# A nanobody against the SseB protein C-terminal domain-containing protein of *Arenimonas oryziterrae*

## Sequences and binding site

The target is the SseB protein C-terminal domain-containing protein from *Arenimonas oryziterrae*, and the sequence shown may be one domain of it. The binder is a nanobody (VHH). Structures and binding outcomes in this document are all computed; none has been measured. Numbering runs sequentially along each chain shown, so the nanobody numbers follow no antibody scheme.

Target sequence: MSAEWEQLDRTAKSAMTAVLKKYRDVQCAYLLKRFDEGGVSHFTLSIVFDGEANSEAINAAISAFAGVAPPEKELEVLLLTPDLQRKVIAQAKAEPFYVRD

Starting binder sequence: QVQLVESGGGSVQAGGSLRLSCAASGSTSTLRLLGWFRQAPGKEREGVAALSTRLGTIYYANSVKGRFTVSLDNAKNTVYLQMNSLKPEDTALYYCAASPWSTEENDRPSNYMYWGQGTQVTVSA

This is the structural model for those sequences.
Amino acid sequence: MSAEWEQLDRTAKSAMTAVLKKYRDVQCAYLLKRFDEGGVSHFTLSIVFDGEANSEAINAAISAFAGVAPPEKELEVLLLTPDLQRKVIAQAKAEPFYVRD
Amino acid sequence: QVQLVESGGGSVQAGGSLRLSCAASGSTSTLRLLGWFRQAPGKEREGVAALSTRLGTIYYANSVKGRFTVSLDNAKNTVYLQMNSLKPEDTALYYCAASPWSTEENDRPSNYMYWGQGTQVTVSA
């Protein structure tokens, strides 16, 4: 894994936190990473809402990521149900980069 | 962003078939969730069929399973709904919908960001 992806991970988490905290219906968010066969990093923003999805919050996070990422780097977004959130935590041993409050 | 335009609606007798098309334009490479919804007068909008392209999941309402098929032509940025063995209860305004995010709950209208204006399907007895 290259230092470039680690720097992007840190800056993206910071940028997205700054916008997500403005939306009270976002409970928490994860930034998941995988590497393809060529070693290229792929990022997934996984979001938990208190109810129905809020497209304004999602779009704000996508824009924040795009503001710090190279133009070719896309952000995947996955909305988490309680069941999927439990799987993400167990499988990836993931910790959220953002928690409300 | 994304514009969705439905076509292929019309009137047909029970037992007939129709194929709805939904042409997507704009930032279509970002789309991850594509679906068809319908709304009959006096009823709530309901999910009919949907694709989650990254999760690889397909949804069909129980009332349409075996009769309707949703498919995607990536080259044309067009999603289709093939409707066979149509019944009068399929009469509704059919909407194409899309989102740039993934979810396992692809049957819920609230998970869709972009919507077409709808195309009417009328099935006579």

The site on the target combines a strand carrying E76, V77, L78 and L79 with helix residues S55, I58, N59, I62 and L84. Loop residues E52, A53, E74 and T81 complete it. It is therefore a greasy surface with acidic residues around it.

In the starting model, binder R32 in CDR1 and R54 in CDR2 both form salt bridges with target E76, while binder L55 in CDR2 rests on target L78. CDR3 supplies the rest. Binder W101 covers target S55, I58, V77 and L79, and the backbone of binder S102 hydrogen-bonds with the backbone of target V77 and L79. Binder T103 lies against target L79, E104 against L84, E105 against T81 and S110 against E52.

Each variant below is compared with the reference, meaning the best design up to that point. The starting design is the first reference.

## P100->S/S110->A

Both swaps are in CDR3. In the reference, binder P100 has no lasting contact with the target, while S110 sits against target E52.

The thing to know about P100->S/S110->A is that it is predicted to weaken the interaction with the target. The reference stays as it was. Neither new side chain is placed reliably in the model. Losing a proline may make the loop more flexible, which is one possible reason, but the pair does not show which swap matters.

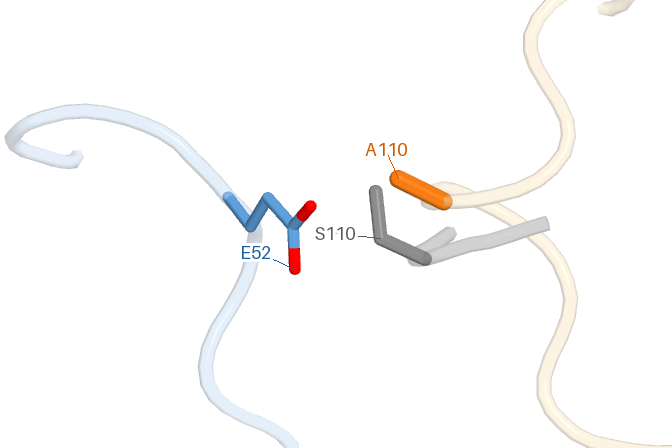
Close-up of S110->A near target E52, with the old side chain in gray, the new one in orange and the target's residue in blue. The close-ups each come from a single predicted structure, whose polar contacts are dashed; the text goes by what most predictions agree on, which may be fewer bonds.

## S29->E/R54->T

S29 is a CDR1 residue without a steady target contact. R54, in CDR2, forms a salt bridge with target E76.

The S29->E/R54->T variant is a predicted drop: it binds the target worse than the reference, which is kept. The positions of E29 and T54 are both uncertain. Threonine has no charge to offer the acidic E76, so a lost salt bridge is a plausible cause. The added negative charge at position 29 could also contribute.

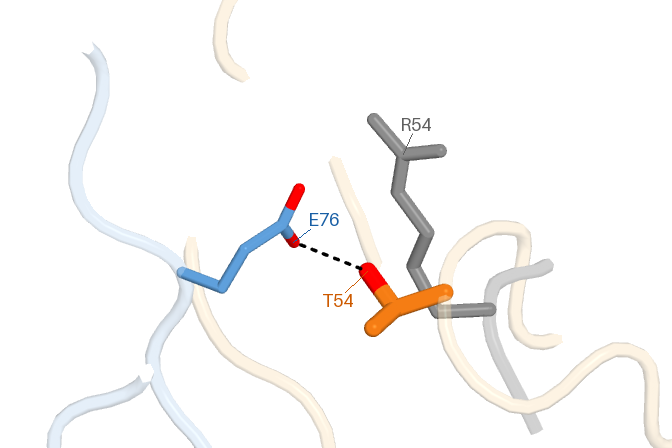
Close-up of R54->T beside target E76.

## I58->T/N106->L

I58 is in CDR2 and N106 in CDR3. Neither touches the target steadily in the reference.

If we introduce I58->T/N106->L, what we expect to see is tighter binding, by a plain margin. The variant becomes the new reference, carrying T58 and L106 forward. The new residues make no steady target contact either, so the contacts do not explain the gain. Any benefit is presumably indirect, and it cannot be divided between the two swaps.

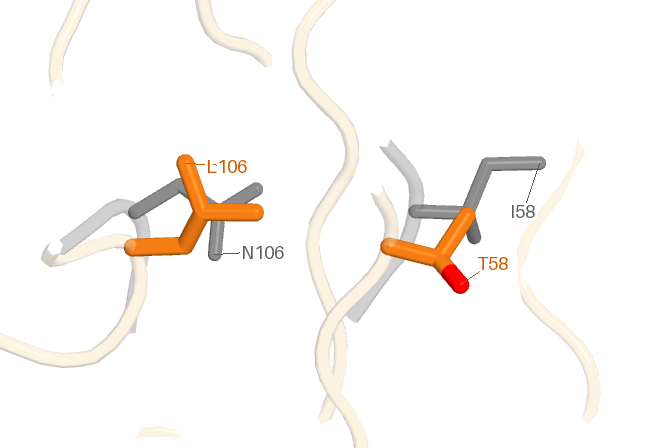
Close-up of I58->T and N106->L, with no target residue close enough to be drawn.

## W101->V/S110->L

W101 is the broad aromatic residue of CDR3, covering target S55, I58, V77 and L79. S110 both hydrogen-bonds to and packs against target E52 in this reference.

With W101->V/S110->L in place, the binder is predicted to underperform the reference by a large margin, and the reference is retained. Neither V101 nor L110 has a dependable position. Valine is much smaller than tryptophan and probably cannot cover the same greasy patch, though the leucine placed near an acidic residue may add to the loss.

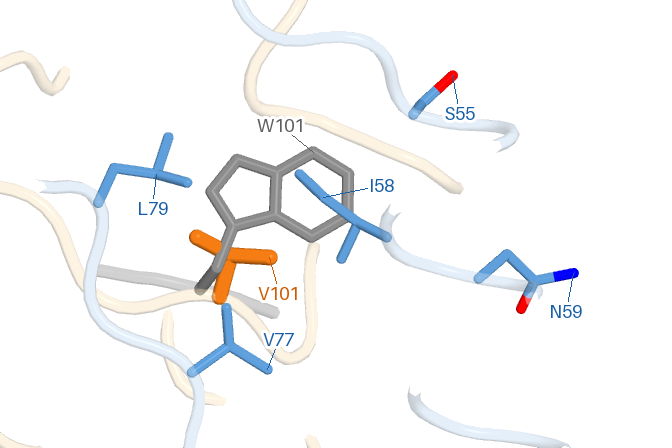
Close-up of W101->V among target S55, I58, N59, V77 and L79.

## R32->Y/S110->T

R32 in CDR1 forms a salt bridge with target E76. S110 in CDR3 again has its hydrogen bond and close contact with target E52.

Set against the reference, the R32->Y/S110->T variant is predicted to be inferior, and it is not carried forward. Y32 still lies against E76 but has no positive charge to pair with it. T110 keeps both of serine's interactions with E52. The lost salt bridge is thus the likelier cause, although binder R54 also moves close to target R34, a residue of like charge.

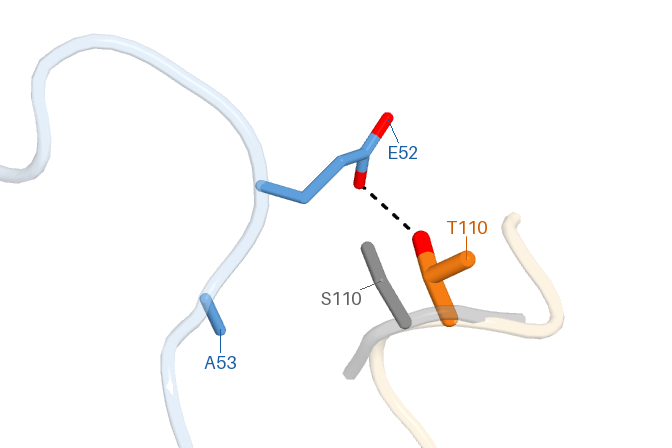
Close-up of S110->T near target E52 and A53.

## R32->F/L55->S

R32 pairs with target E76 through a salt bridge, and L55, in CDR2, rests on target L78.

The binder with R32->F/L55->S is a much weaker predicted hit than the reference, which remains in place. The model gives no trustworthy position for F32 or S55. The double swap removes a positive charge facing an acid and a greasy side chain facing a leucine, so either loss, or both, could account for the result.

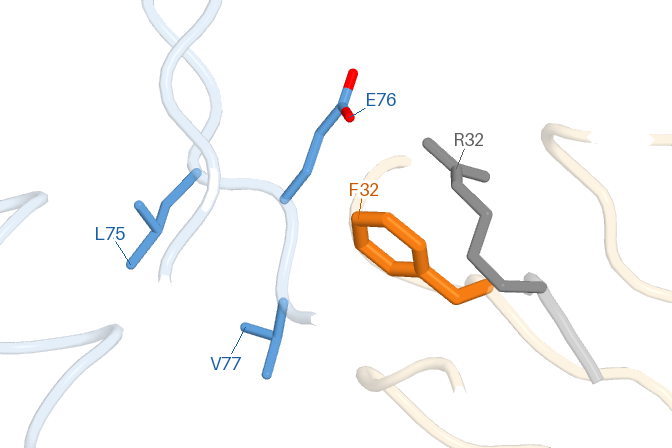
Close-up of R32->F near target L75, E76 and V77.

## W101->F/E105->L

W101 spans target S55, I58, V77 and L79. E105, also in CDR3, sits against target T81.

The thing to know about W101->F/E105->L is that it is predicted to weaken the interaction with the target severely. The reference does not change. F101 and L105 both lack a settled position. Phenylalanine is aromatic but smaller than tryptophan, so aromatic character alone may not be enough at position 101. The accompanying loss of E105 keeps that inference tentative.

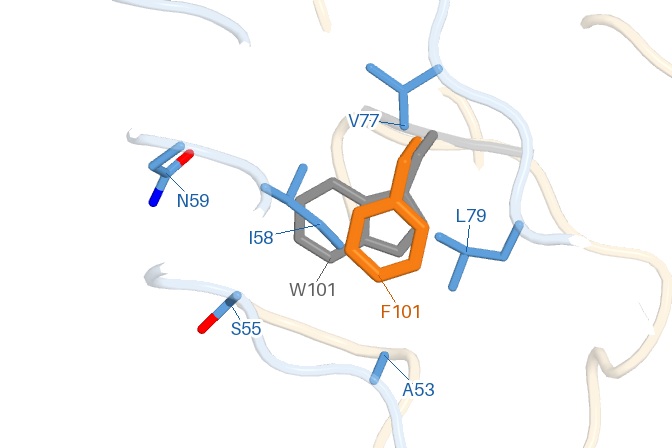
Close-up of W101->F among target A53, S55, I58, N59, V77 and L79.

## L34->F/R108->K

L34 is a CDR1 residue with no steady target contact. R108, in CDR3, forms a salt bridge with target E52 in this reference.

The L34->F/R108->K variant is a predicted keeper: it binds the target better and becomes the new reference, with F34 and K108. The contacts do not explain why. F34 gains no steady target contact, K108 loses the one that arginine had, and binder R54 now lies near the like-charged target R34. The salt bridge from position 108 therefore appears dispensable, at least alongside F34.

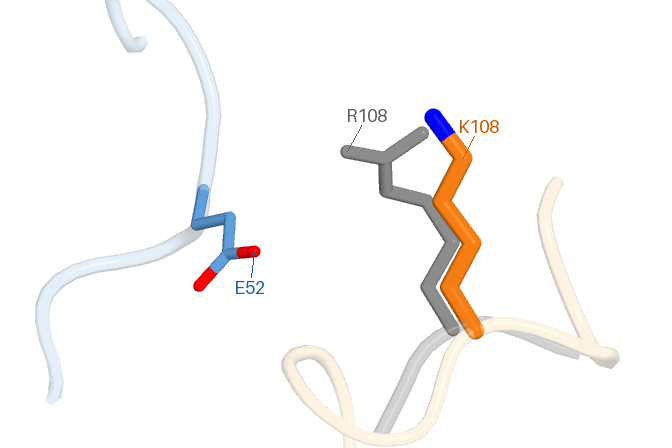
Close-up of R108->K near target E52.

## N111->L/M113->T

Both positions are late in CDR3. N111 makes only marginal contact with target A53 and L79, while M113 lies against target N59.

If we introduce N111->L/M113->T, what we expect to see is much looser binding, so the reference stands. Neither L111 nor T113 is modelled with confidence. Threonine is shorter than methionine and may not reach N59 as well, but the swap at N111 could be equally responsible.

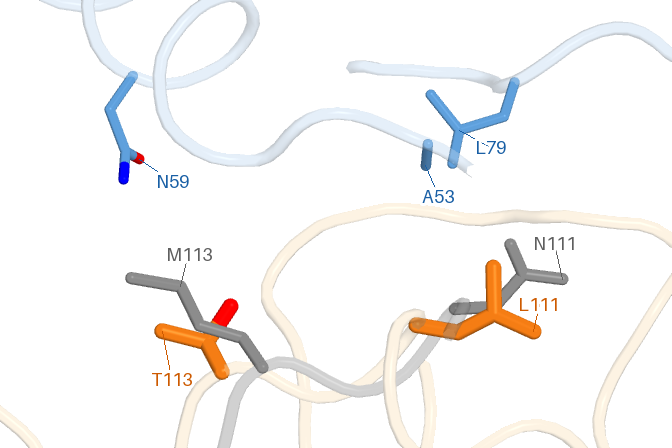
Close-up of N111->L and M113->T near target A53, N59 and L79.

## T30->S/S110->P/M113->Q

T30, in CDR1, has no steady target contact. In CDR3, S110 sits against target E52 and M113 against target N59.

With T30->S/S110->P/M113->Q in place, the binder is predicted to outbind the reference. It takes over as the reference with S30, P110 and Q113. P110 still rests against E52, S30 remains without a steady contact, and Q113 now hydrogen-bonds to N59. A polar side chain opposite a polar asparagine is a sensible source of the gain, but the three swaps are not separated. The gain comes even though the salt bridge between binder R54 and target E76 is lost in this model.

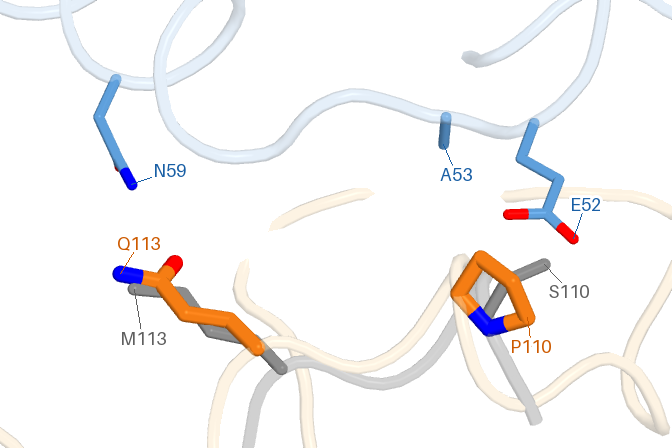
Close-up of S110->P and M113->Q near target E52, A53 and N59.

## P100->S/P110->A

P100 has no steady target contact, and P110 rests against target E52. Both are prolines in CDR3.

Set against the reference, the P100->S/P110->A variant is predicted to be far inferior, and it is set aside. Its visible contacts do not account for this: S100 gains a faint touch on target V77, A110 still lies against E52, and binder R54 recovers its salt bridge with target E76 while moving away from target R34. Removing two prolines may loosen CDR3, a cost that a list of contacts would not show.

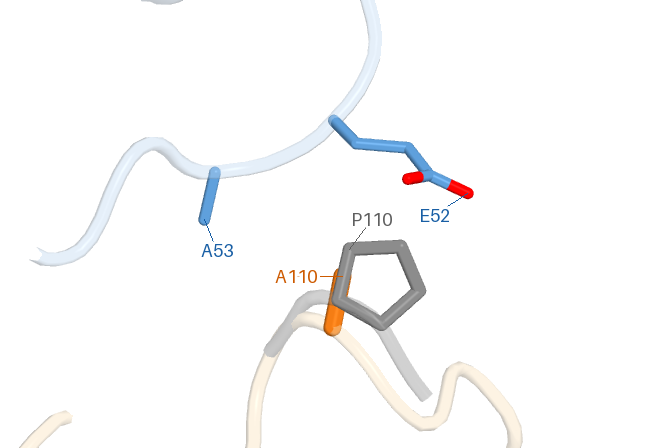
Close-up of P110->A near target E52 and A53.

## T103->V/N111->Q

T103 packs against target L79, and N111 makes slight contact with target A53 and L79.

The binder with T103->V/N111->Q is a far weaker predicted hit than the reference, which is kept. V103 and Q111 are both poorly defined in the model. Valine is close to threonine in size but lacks its hydroxyl group, so polarity at position 103 may matter. The simultaneous swap at N111 leaves this open.

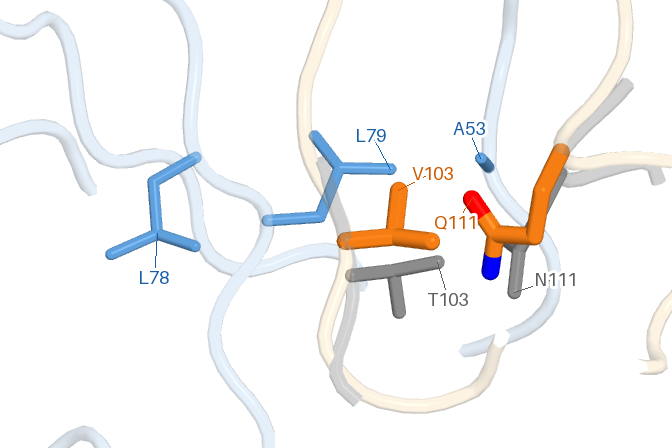
Close-up of T103->V and N111->Q near target A53, L78 and L79.

## R54->Q/T103->M/E105->S

In this reference R54 lies near target R34, a like charge, instead of pairing with E76. T103 packs against target L79 and E105 against target T81.

The thing to know about R54->Q/T103->M/E105->S is that it is predicted to weaken the interaction with the target by a large margin. The reference is unchanged. None of the three new side chains has a reliable position. Removing the like-charge approach at R54 does not rescue the variant. Methionine is bulkier than threonine and may fit poorly at position 103, but the three effects cannot be told apart.

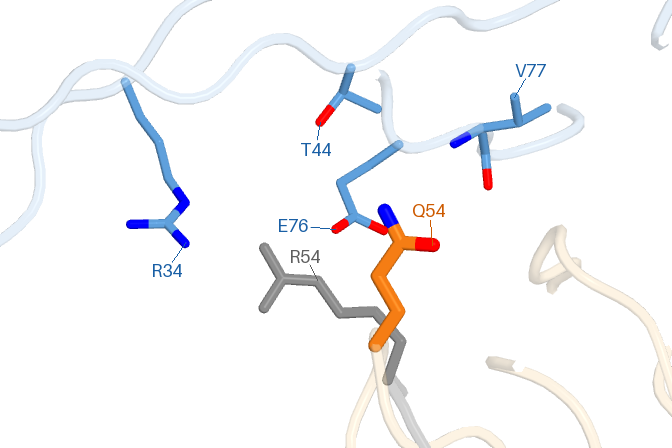
Close-up of R54->Q near target R34, T44, E76 and V77.

## S99->A/P110->A

S99, in CDR3, has no steady target contact. P110 sits against target E52.

The S99->A/P110->A variant is a predicted keeper, binding the target better than the reference. It becomes the new reference, with A99 and A110. A110 stays against E52, A99 makes no steady contact, and binder R54 regains its salt bridge with target E76, a plausible contributor. The same P110->A swap did badly beside P100->S, so alanine at 110 is evidently tolerated, and suspicion shifts toward the loss of P100 in that earlier variant.

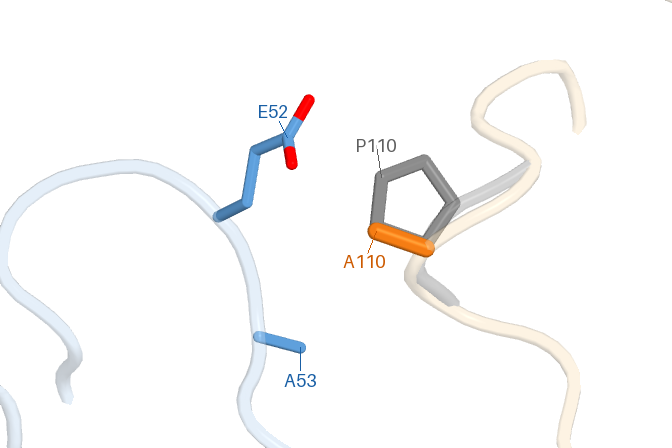
Close-up of P110->A near target E52 and A53.

## T103->M/Q113->H

T103 packs against target L79, and Q113 hydrogen-bonds to target N59.

If we introduce T103->M/Q113->H, what we expect to see is far looser binding, and the reference is retained. M103 and H113 both lack a dependable position. Methionine's extra bulk at position 103 is a possible cause. Histidine is polar too, but its ring has a different shape from glutamine's flexible chain, so the second swap may also contribute.

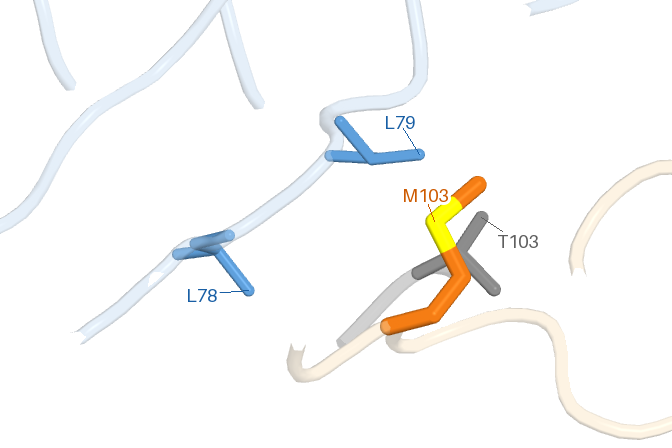
Close-up of T103->M near target L78 and L79.

## A110->S/Q113->M

A110 lies against target E52, and Q113 hydrogen-bonds to target N59. The two swaps restore the residues of the starting design at these positions.

With A110->S/Q113->M in place, the binder is predicted to underperform the reference by a wide margin, so A110 and Q113 stay. S110 keeps its contact with E52. M113 still packs against N59 but cannot make glutamine's side-chain hydrogen bond, which is the clearest likely cost. Binder N111 also loses its contact with target L79.

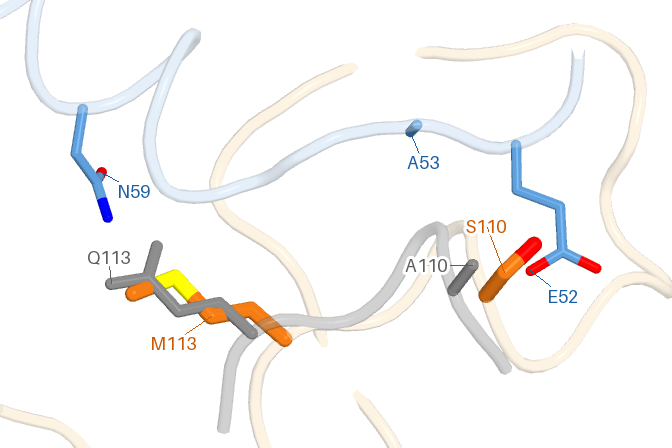
Close-up of A110->S and Q113->M near target E52, A53 and N59.

## E104->D/A110->V

E104, in CDR3, hydrogen-bonds to target T81 and packs against target L84. A110 lies against target E52.

Set against the reference, the E104->D/A110->V variant is predicted to be far inferior, and it is not adopted. The contacts explain little: D104 keeps the hydrogen bond to T81 and touches both T81 and L84, while V110 remains against E52. Aspartate has the same charge as glutamate on a shorter side chain, so length may matter at 104, but valine's added bulk at 110 is an equally open possibility.

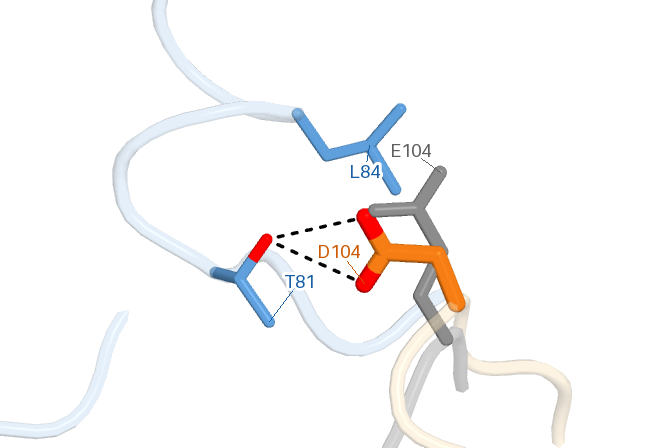
Close-up of E104->D near target T81 and L84.

## S102->G/N111->Y

S102 provides the backbone-to-backbone hydrogen bonds with target V77 and L79. N111 packs against target L79.

The binder with S102->G/N111->Y is a much weaker predicted hit than the reference, which stays in place. Neither G102 nor Y111 is confidently positioned. Glycine is more flexible than serine and may hold the backbone pairing less firmly, while tyrosine is much larger than asparagine. Either change could be damaging.

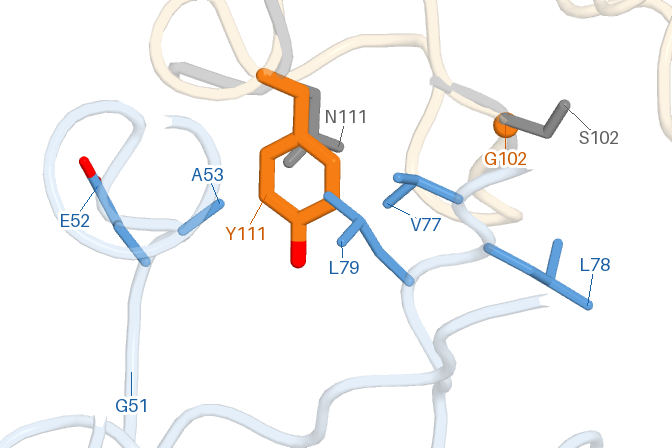
Close-up of S102->G and N111->Y near target G51, E52, A53, V77, L78 and L79.

## L55->S/S102->A/T103->S

L55 rests on target L78, S102 pairs through its backbone with target V77 and L79, and T103 packs against target L79.

The thing to know about L55->S/S102->A/T103->S is that it is predicted to weaken the interaction with the target greatly. The reference is kept. A102 preserves the backbone hydrogen bonds and adds contact with L78, and S103 still meets L79. S55, however, has no steady contact, and binder R32 loses its salt bridge with target E76. Replacing greasy leucine with small, polar serine is the likeliest reason, though not an isolated one.

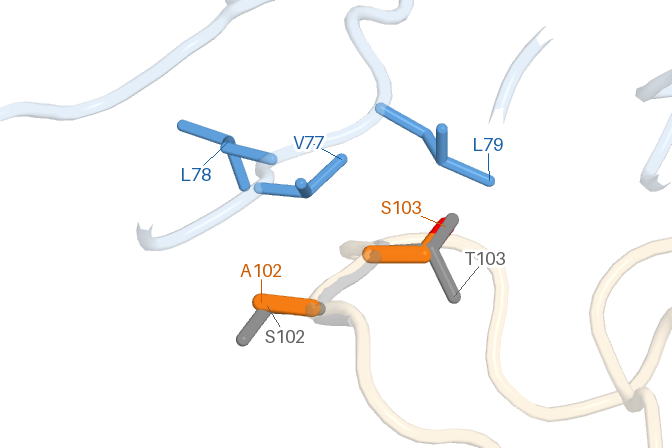
Close-up of S102->A and T103->S near target V77, L78 and L79.

## The best design

The overall best is the reference set by S99->A/P110->A. Relative to the start it carries T30->S, L34->F, I58->T, S99->A, N106->L, R108->K, S110->A and M113->Q, and it is predicted to bind far better.

Final binder sequence: QVQLVESGGGSVQAGGSLRLSCAASGSTSSLRLFGWFRQAPGKEREGVAALSTRLGTTYYANSVKGRFTVSLDNAKNTVYLQMNSLKPEDTALYYCAAAPWSTEELDKPANYQYWGQGTQVTVSA

Its modelled interface is confident and keeps the starting contacts, with alanine now at 110. It adds hydrogen bonds from E104 to target T81 and from Q113 to target N59, as well as contact between N111 and target L79.

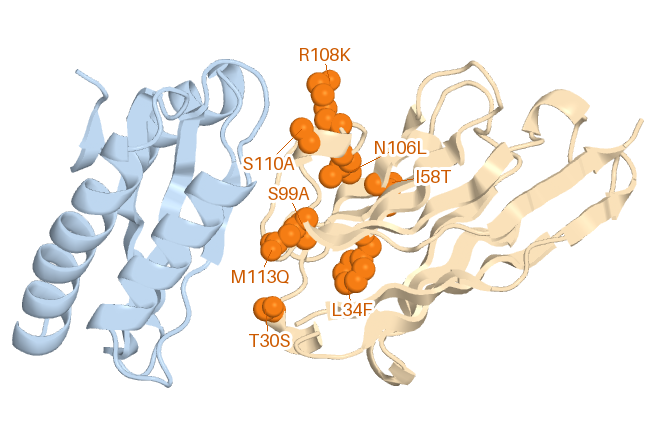
The whole final complex, with the target in pale blue, the binder in pale orange and the side chains that differ from the start as orange spheres.

## What this target wants from a binder

The predictions favor positive charge facing target E76. Arginine at binder position 32 outperforms tyrosine and phenylalanine, and arginine at 54 outperforms threonine and glutamine, though every such swap had a partner. The R54 salt bridge also comes and goes between models, so it looks helpful rather than decisive.

Over the greasy strand and helix, they favor tryptophan at 101 and leucine at 55. Valine and phenylalanine at 101, and serine at 55, all appear in much weaker variants. Threonine at 103 is best left alone: smaller, greasier and bulkier replacements all coincide with large losses. The same caution applies to S102, whose backbone pairs with the target strand, and to N111, E104 and E105. Companion swaps prevent firm blame at any of these positions.

Opposite target N59, glutamine at 113 is favored over methionine, threonine and histidine. Near target E52, position 110 is more permissive: proline and alanine both occur in improved designs, while results for larger side chains are confounded. P100 is worth keeping, since both variants that lose it are predicted to be weaker.

Finally, several gains come with swaps that make no steady target contact, at positions 30, 34, 58, 99 and 106. The predictions therefore favor preserving the central contacts while exploring residues around them, and testing swaps singly wherever the cause matters.